The starting design is a 91-residue minibinder that rests two helices against its target, a DUF3768 domain-containing protein from Alphaproteobacteria. All structures and binding effects here come from computation, not measurement.

Target sequence: MSLAADLAEAARDEMERACTLAWRQLRELTPWGDTFDGFSPGGREVSFERSYLWEDEPGGDIRVEVHVYEPENYEAGIRLTRVIKRETV

Starting binder: NVEEINVKVTSLVELQREILRAIRRHLKAKGRGEGVEIILPVLDETPDGEITVRVVLPAEGLSLVYEVEATVDASLVKEVLKQFAEKLARQ

Modelled complex:
């Protein structure tokens, strides 16, 4: 598997995991993010950056971003984004 | 000794990305948010609503300054900066 395909799969897997949180849980994380290390599906050592950002305004829709990269090559990483709509009461 | 990083942004998302990038750089180096300052200039009469946000990151023998010029609604910027400051205080 190519590096790009491997990183894209890692990013997709982490995005699905992050998006198991409901909007109300994500709200408490926003705006912020974290960084952690792990392994790609292909067995590469990688780092993950997860970011939770307000899409348009504080308290509204939340933009979740996942950036996966090899520690020595940050700029060549893969970044995915997904917008989680604010829950209506 | 000061290293300046200057970025211009036009959206709330871009502003948040740049602030978080600056914070991540600092936390990686120091392991905590101590000494990080988020500074809004006083812009009472700012034309076109431009705001310059400075994130000051103290380092050994060097200070990194992220200077982010944003064309975004000032009230949204202020609220976002307040929330970032609250998150930093919990580090």
């Amino acid at each position: 598997m190519s590096l790009a395909a491997d990183l894209a799969e890692a990013a997709r897997d982490e995005m699905e995991r992050a998006c198991t949180l409901a909007w109300r849980q994500l709200r408490e994380l926003t705006p912020w993010g974290d960084t952690f290390d792990g392994f790609s599906p292909g067995g590469r050592e990688v780092s993950f950056e997860r970011s939770y950002l307000w899409e348009d305004e504080p308290g509204g829709d939340i933009r979740v971003e996942v950036h996966v990269y090899e520690p020595e090559n940050y700029e060549a990483g893969i970044r995915l984004t997904r917008v989680i709509k604010r829950e209506t009461v | 000794n000061v290293e300046e990083i200057n970025v211009k942004v036009t959206s709330l998302v871009e502003l948040q990305r740049e602030i978080l990038r600056a914070i991540r750089r600092h936390l990686k180096a120091k392991g905590r948010g101590e000494g990080v300052e988020i500074i809004l200039p006083v812009l009472d009469e700012t034309p076109d609503g431009e705001i310059t946000v400075r994130v000051v990151l103290p380092a050994e023998g060097l200070s990194l300054v992220y200077e982010v010029e944003a064309t975004v609604d000032a009230s949204l910027v202020k609220e976002v900066l307040k929330q970032f400051a609250e998150k930093l205080a919990r580090q």

The binder's first helix crosses the target's strands. Its Gln16 hydrogen-bonds to the backbone of target Trp54, Arg17 pairs with target Glu65, and Arg24 bonds to target Asp34, Arg50 and Ser51. On the second helix, Gln83 bonds to target Trp54 and Lys87 to the backbone of target Glu28. Binder Leu20, Ile23, Phe84 and Leu88 gather around target Trp32.

Substitutions are always in the binder, and each design is compared with the template, meaning the best design so far.

## Design 1

Leu12→His/Val13→Trp/Glu79→Ile/Lys87→Trp is predicted to weaken binding greatly. On the first helix, His12 loses leucine's contact with target Glu57, while Trp13 adds one with target Leu53. On the second, Ile79 still meets target Pro58, but Trp87 gives up the backbone bond to target Glu28. The losses plausibly outweigh the added packing.

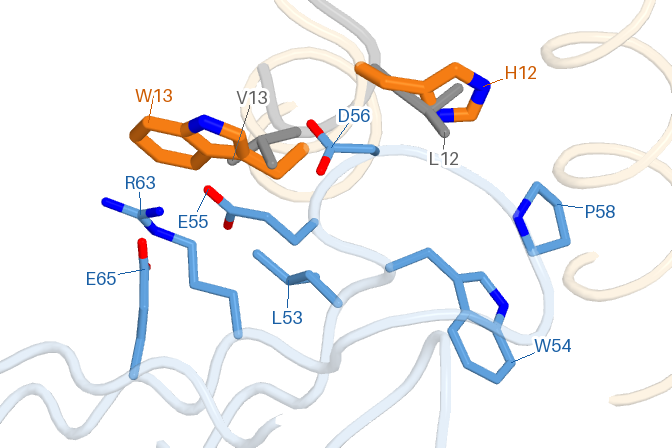
Val13→Trp and Leu12→His near target Leu53, Glu55, Asp56 and Arg63, with old side chains gray, new ones orange and target residues blue. Here and below, any dashes link polar atoms that lie close in one sampled model; the discussion ignores those that don't recur across predictions.

## Design 2

Gln16→Val/Leu20→Ile/Gln83→Tyr/Gln91→Asn gives a far poorer predicted binder. No reliable pose emerges, so the new contacts are unknown. Both glutamines that bonded to target Trp54 are replaced, and the first helix gains β-branched residues, which generally suit helices poorly. Either could contribute.

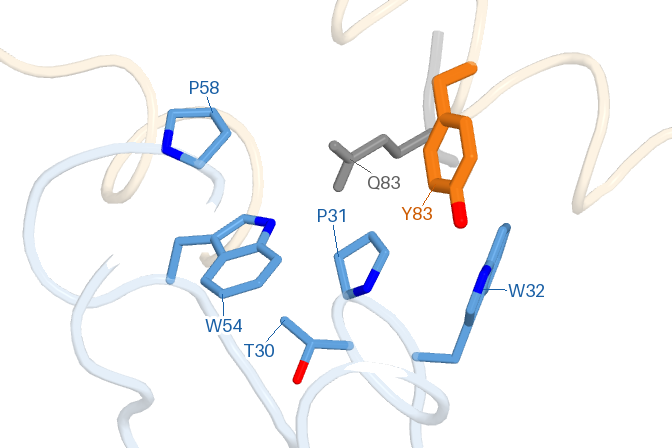
Gln83→Tyr with target Pro31, Trp54 and Pro58.

## Design 3

With Leu12→Phe/Val13→Thr/Thr52→Ile, predicted binding is about the same, and the template stays. Phe12 extends beyond target Glu57 to Trp54, Asp56 and Pro58. Thr13 keeps valine's contacts with target Glu55 and Arg63, and binder position 52 lies on a strand outside the interface. Covering more of this acidic target loop brings no evident benefit.

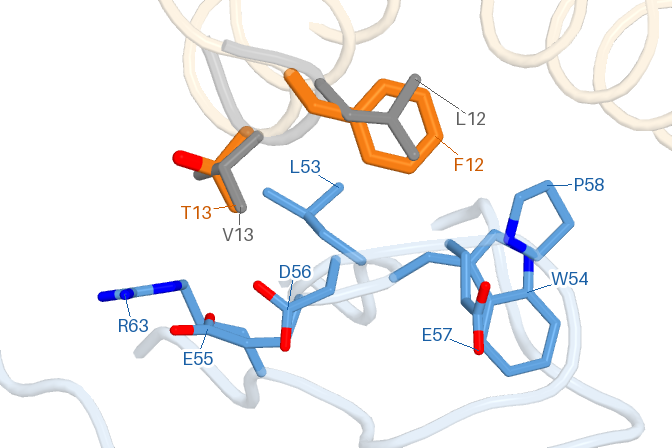
Leu12→Phe and Val13→Thr beside the target stretch from Leu53 to Pro58, and Arg63.

## Design 4

Arg21→Lys/Lys28→Arg/Gly31→Arg/Leu62→Ile leaves the modelled interaction essentially unchanged and is not kept. Of these residues, only Arg21 on the first helix had a steady partner, target Glu75. Lysine does not maintain that salt bridge, which suggests it is dispensable.

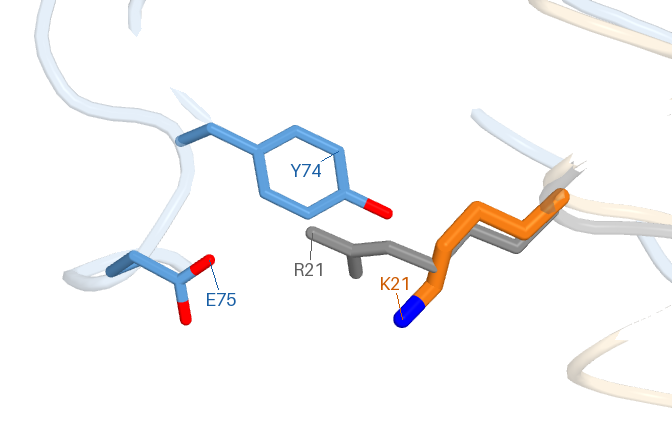
Arg21→Lys near target Tyr74 and Glu75.

## Design 5

The modelled interaction gets weaker with Gln16→Val/Glu79→Phe/Phe84→Leu. Val16 still touches target Leu53, but its side chain cannot hydrogen-bond to the backbone of target Trp54. Phe79 stays against target Pro58, and Leu84 against target Pro31 and Trp32. The missing bond is a likely cause, though losing the ring at binder position 84 may also matter.

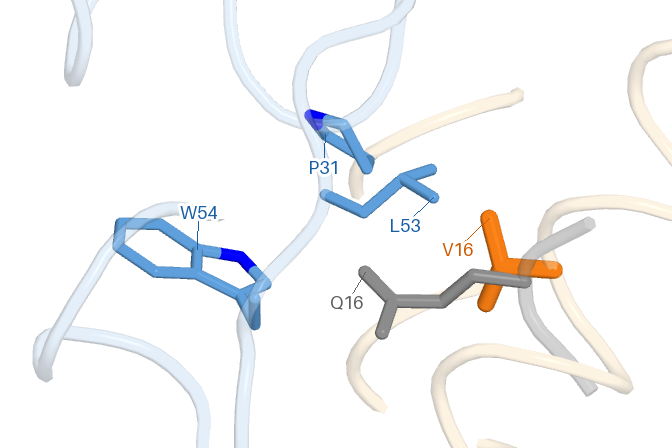
Gln16→Val alongside target Pro31, Leu53 and Trp54.

## Design 6

Val13→Phe/Leu27→Val/Leu88→Gln makes little difference to predicted binding, so the template stands. Phe13 trades target Glu55 for Leu53 while keeping Arg63. Gln88 lies against target Trp32 as leucine did, and neither residue at binder position 27 makes steady contact. Positions 13 and 88 appear to allow some variety.

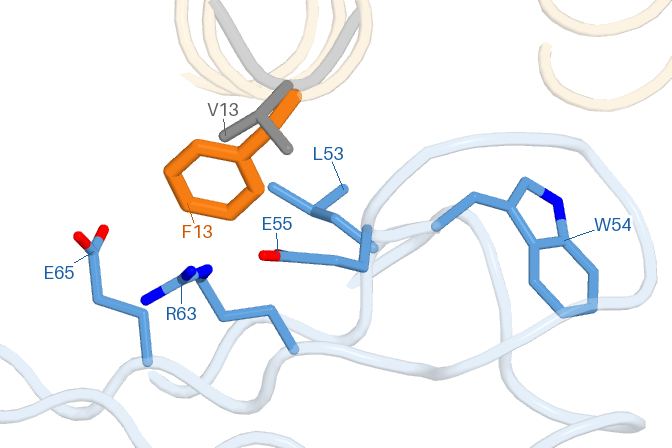
Val13→Phe with target Leu53, Glu55 and Arg63.

## Design 7

Leu12→Arg/Arg17→Tyr/Ile23→Ala/Leu88→Ile is a poorer predicted binder. Arg12 gains a salt bridge and backbone bond with target Asp56. Tyr17 replaces the salt bridge to target Glu65 with a hydrogen bond and leans on target Leu53 and Arg63. Ala23 and Ile88 both still reach target Trp32. These contacts do not readily explain the decline, although alanine offers that ring much less surface than isoleucine.

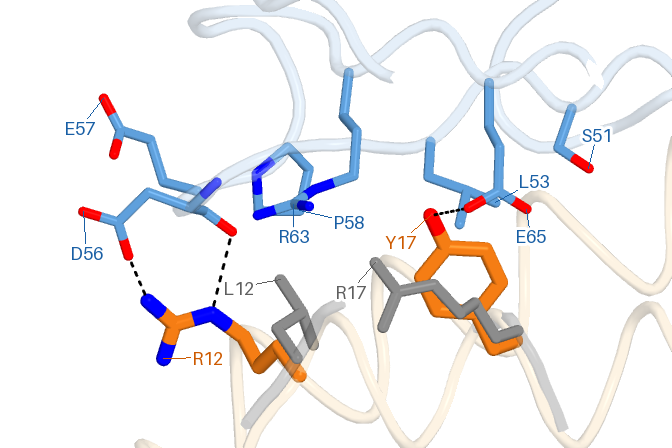
Arg17→Tyr and Leu12→Arg among target Leu53, Asp56, Arg63 and Glu65.

## Design 8

Pro41→Asn/Val55→Ile/Glu79→Ala is predicted to strengthen binding and becomes the template. Ala79 only grazes target Pro58, where glutamate rested, and binder Lys87 shifts from target Leu29 to Thr30 and Pro31. The other substitutions lie on strands outside the interface. Removing a negative charge near the target's acidic loop may help, as may replacing a proline in a strand, but the effects cannot be separated.

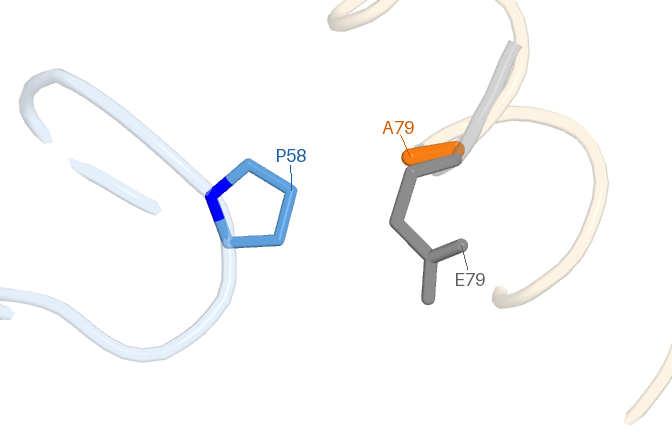
Glu79→Ala next to target Pro58.

## Design 9

Arg17→Gly/Lys87→Met/Gln91→Pro weakens the modelled interaction. Gly17 cannot form the salt bridge to target Glu65, Met87 loses the backbone bond to target Glu28, and Pro91 at the binder's tail leaves target Trp32. Any of these could be costly, and glycine may also loosen the first helix.

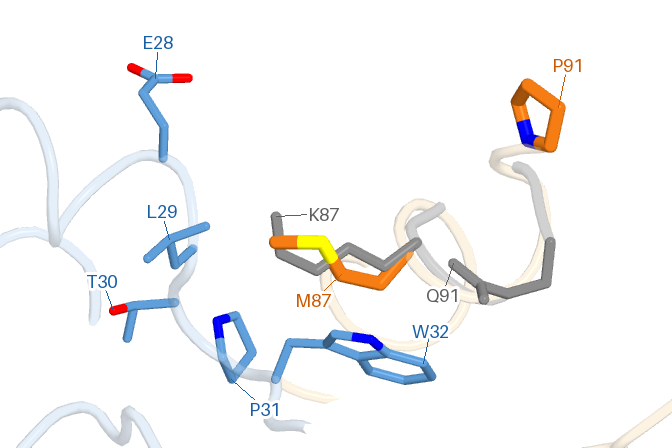
Lys87→Met and Gln91→Pro by the target stretch from Glu28 to Trp32.

## Design 10

His26→Tyr/Thr52→Glu/Lys78→Ile yields a better predicted binder, and all three are carried forward. They sit on the first helix, third strand and second helix respectively, with no steady target contact before or after. The contacts do not explain the gain; an effect on the binder's own fold is one possibility.

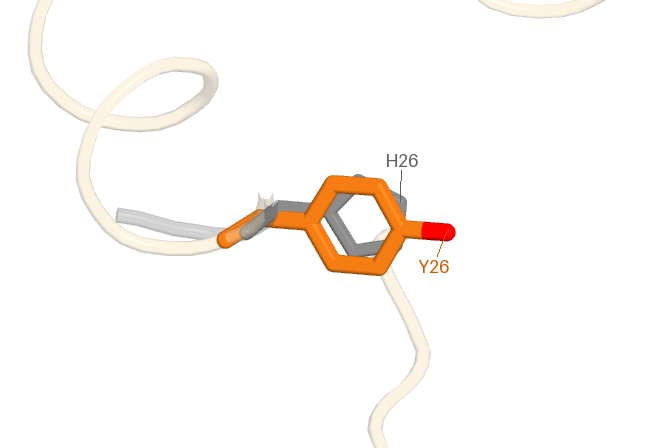
His26→Tyr, with no target residue close enough to draw.

## Design 11

Predicted binding weakens sharply with Gln16→Glu/Leu20→Tyr/Arg21→Trp. The binder cannot be placed with confidence, so any explanation rests on the template. There, Gln16 bonds to the backbone of target Trp54, and glutamate lacks its amide donor. Leu20 fits against target Trp32, Gly33 and Ser51, where tyrosine may be too large. Arg21 has no steady partner to lose.

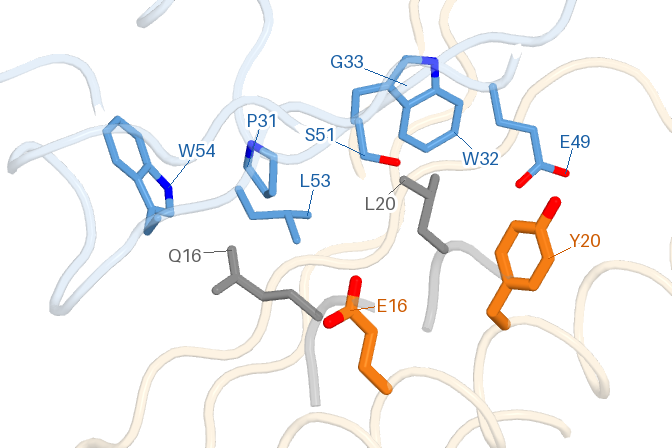
Leu20→Tyr and Gln16→Glu laid onto the earlier design's pose, near target Trp32, Gly33, Ser51 and Trp54.

## Design 12

Arg24→Tyr/Lys87→His/Leu88→Tyr is predicted to weaken binding. Tyr24 preserves the bonds to target Asp34, Arg50 and Ser51, but loses the one Arg24 makes to target Thr35 in this template, along with the positive charge beside target Glu49. His87 drops the bond to target Glu28, while Tyr88 stays on target Trp32. The rings seem to be incomplete replacements for the long basic side chains.

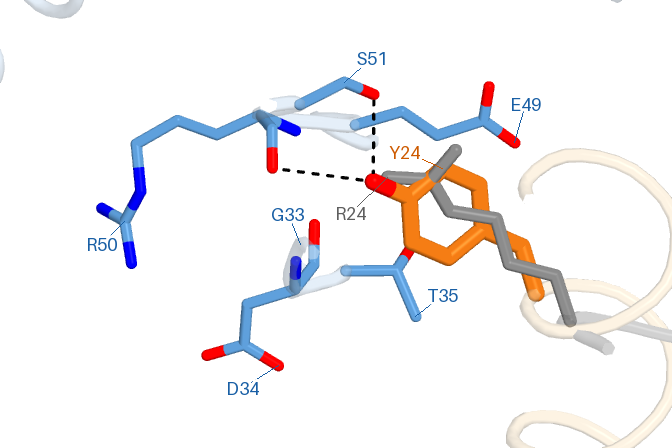
Arg24→Tyr with target Asp34, Thr35, Glu49, Arg50 and Ser51.

## Design 13

Leu12→Phe/Leu20→Ala/Gln83→Arg makes a poorer predicted binder. Phe12 spreads over the target loop that leucine now only brushes. However, Ala20 no longer reaches target Gly33 or Ser51, Arg83 lacks the bond to target Trp54, and binder Arg24 loses its bonds to the target backbone. Since Phe12 was tolerated in design 3, the other two substitutions are likelier causes.

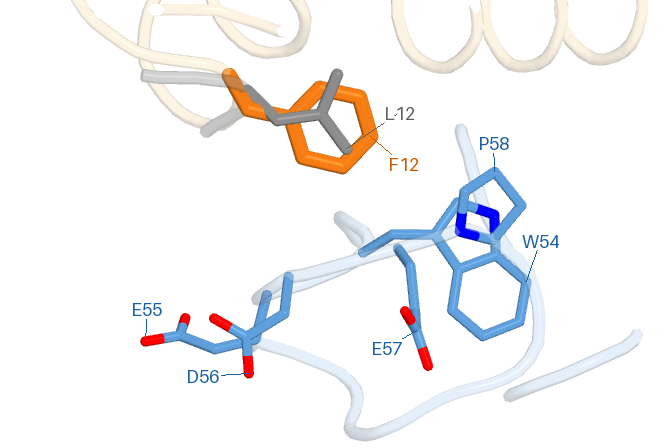
Leu12→Phe along target residues Trp54 to Pro58.

## Design 14

With Gln83→Val/Phe84→Trp/Leu88→Asn, the modelled interaction gets much weaker. Val83 retains target Pro31 but cannot bond to target Trp54. Trp84 keeps phenylalanine's partners, while Asn88 and the unchanged Gln91 both lose target Trp32. The second helix probably suffers from losing polar and nonpolar contacts together.

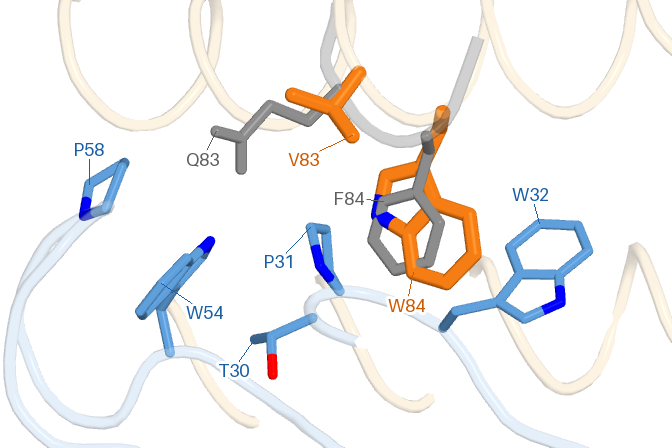
Gln83→Val and Phe84→Trp near target Pro31, Trp32 and Trp54.

## Design 15

Leu20→Ile/Val80→Ala/Gln83→Lys/Lys87→Arg is a much poorer predicted binder. Ile20 loses target Ser51, Ala80 loses target Pro58, and Lys83 makes no bond to target Trp54. Binder Ile23 also leaves target Trp32, and Arg24 leaves target Glu49 and Ser51, suggesting that the first helix sits less well. Arg87 adds backbone bonds to target Leu29 and Pro31, apparently without making up the difference.

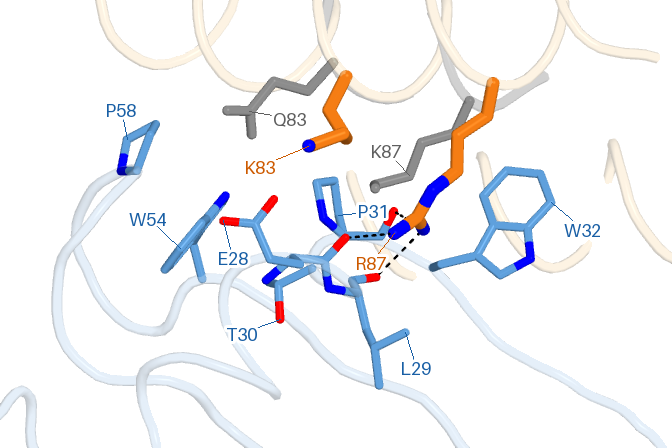
Lys87→Arg and Gln83→Lys with target Glu28, Leu29, Pro31, Trp32 and Trp54.

## Design 16

Gln16→Asp/Val80→Ala/Phe84→Tyr/Lys87→Ala is predicted to weaken binding severely. The pose is too uncertain to read. Aspartate and alanine lack the side-chain donors that Gln16 and Lys87 offered to target Trp54 and Glu28, which may account for it. Tyr84 also brings a hydroxyl to a position that lay against target Pro31 and Trp32.

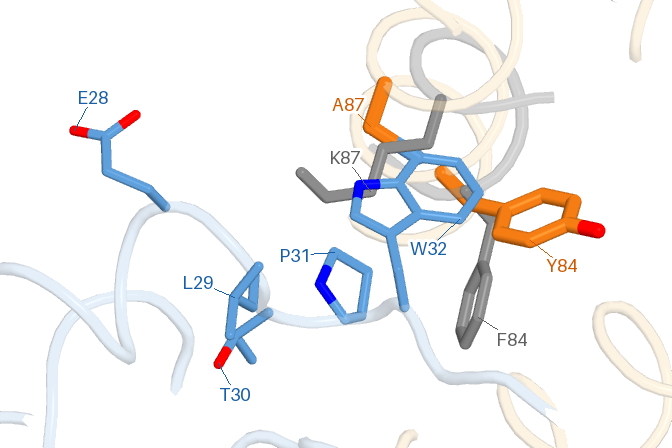
Lys87→Ala and Phe84→Tyr with target Glu28, Pro31 and Trp32.

## Design 17

The modelled interaction gets stronger with Arg17→Gln/Gly31→Arg/Asp44→Phe/Leu64→Met, which becomes the template. Arg17 paired with target Glu65 but sat near the like charges of target Arg63 and Arg79. Neutral Gln17 hydrogen-bonds to the same glutamate, plausibly relieving repulsion while keeping the partner. The other three substitutions make no steady target contact, but may contribute indirectly.

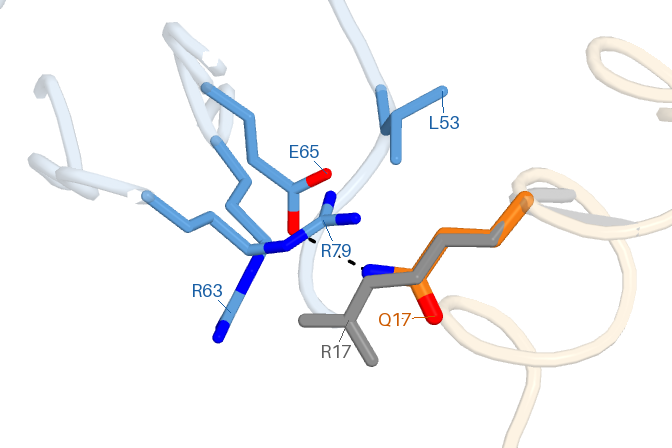
Arg17→Gln among target Leu53, Arg63, Glu65 and Arg79.

## What the predictions favor

Design 17 is the best overall, a far better predicted binder than the start, with a confidently modelled interface. It combines the substitutions of designs 8, 10 and 17.

Final binder: NVEEINVKVTSLVELQQEILRAIRRYLKAKRRGEGVEIILNVLFETPDGEIEVRIVLPAEGLSMVYEVEATVDASLVIAVLKQFAEKLARQ

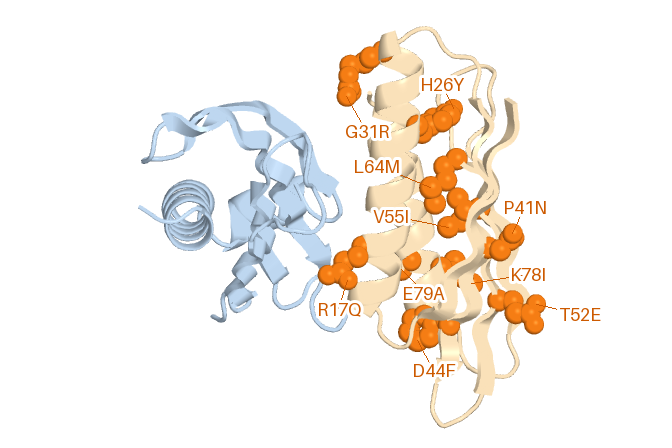
The whole final complex, with the target pale blue, the binder pale orange and side chains that differ from the start as orange spheres.

Because substitutions always came in groups, preferences at single positions are inferences. The predictions favor a nonpolar cluster around target Pro31 and Trp32, built from binder Leu20, Ile23, Phe84 and Leu88, although glutamine is tolerated at 88. Around it they favor well-placed hydrogen bonds: Gln16 and Gln83 to target Trp54, Arg24 to target Asp34, Thr35, Arg50 and Ser51, and Lys87 to target Glu28. Every design that replaces binder residue 16, 20, 23, 24, 83, 84 or 87 is a poorer predicted binder.

At the edges, the predictions lean toward a neutral hydrogen-bonding residue at binder position 17 and a small uncharged one at 79, with some freedom at 12, 13 and 21. Positions outside the interface deserve attention too, since every predicted gain includes some. The changes to avoid, by these predictions, are acidic or nonpolar residues at 16, a different size or shape at 20, and extra bulk or peripheral contacts gained at the cost of the central hydrogen bonds.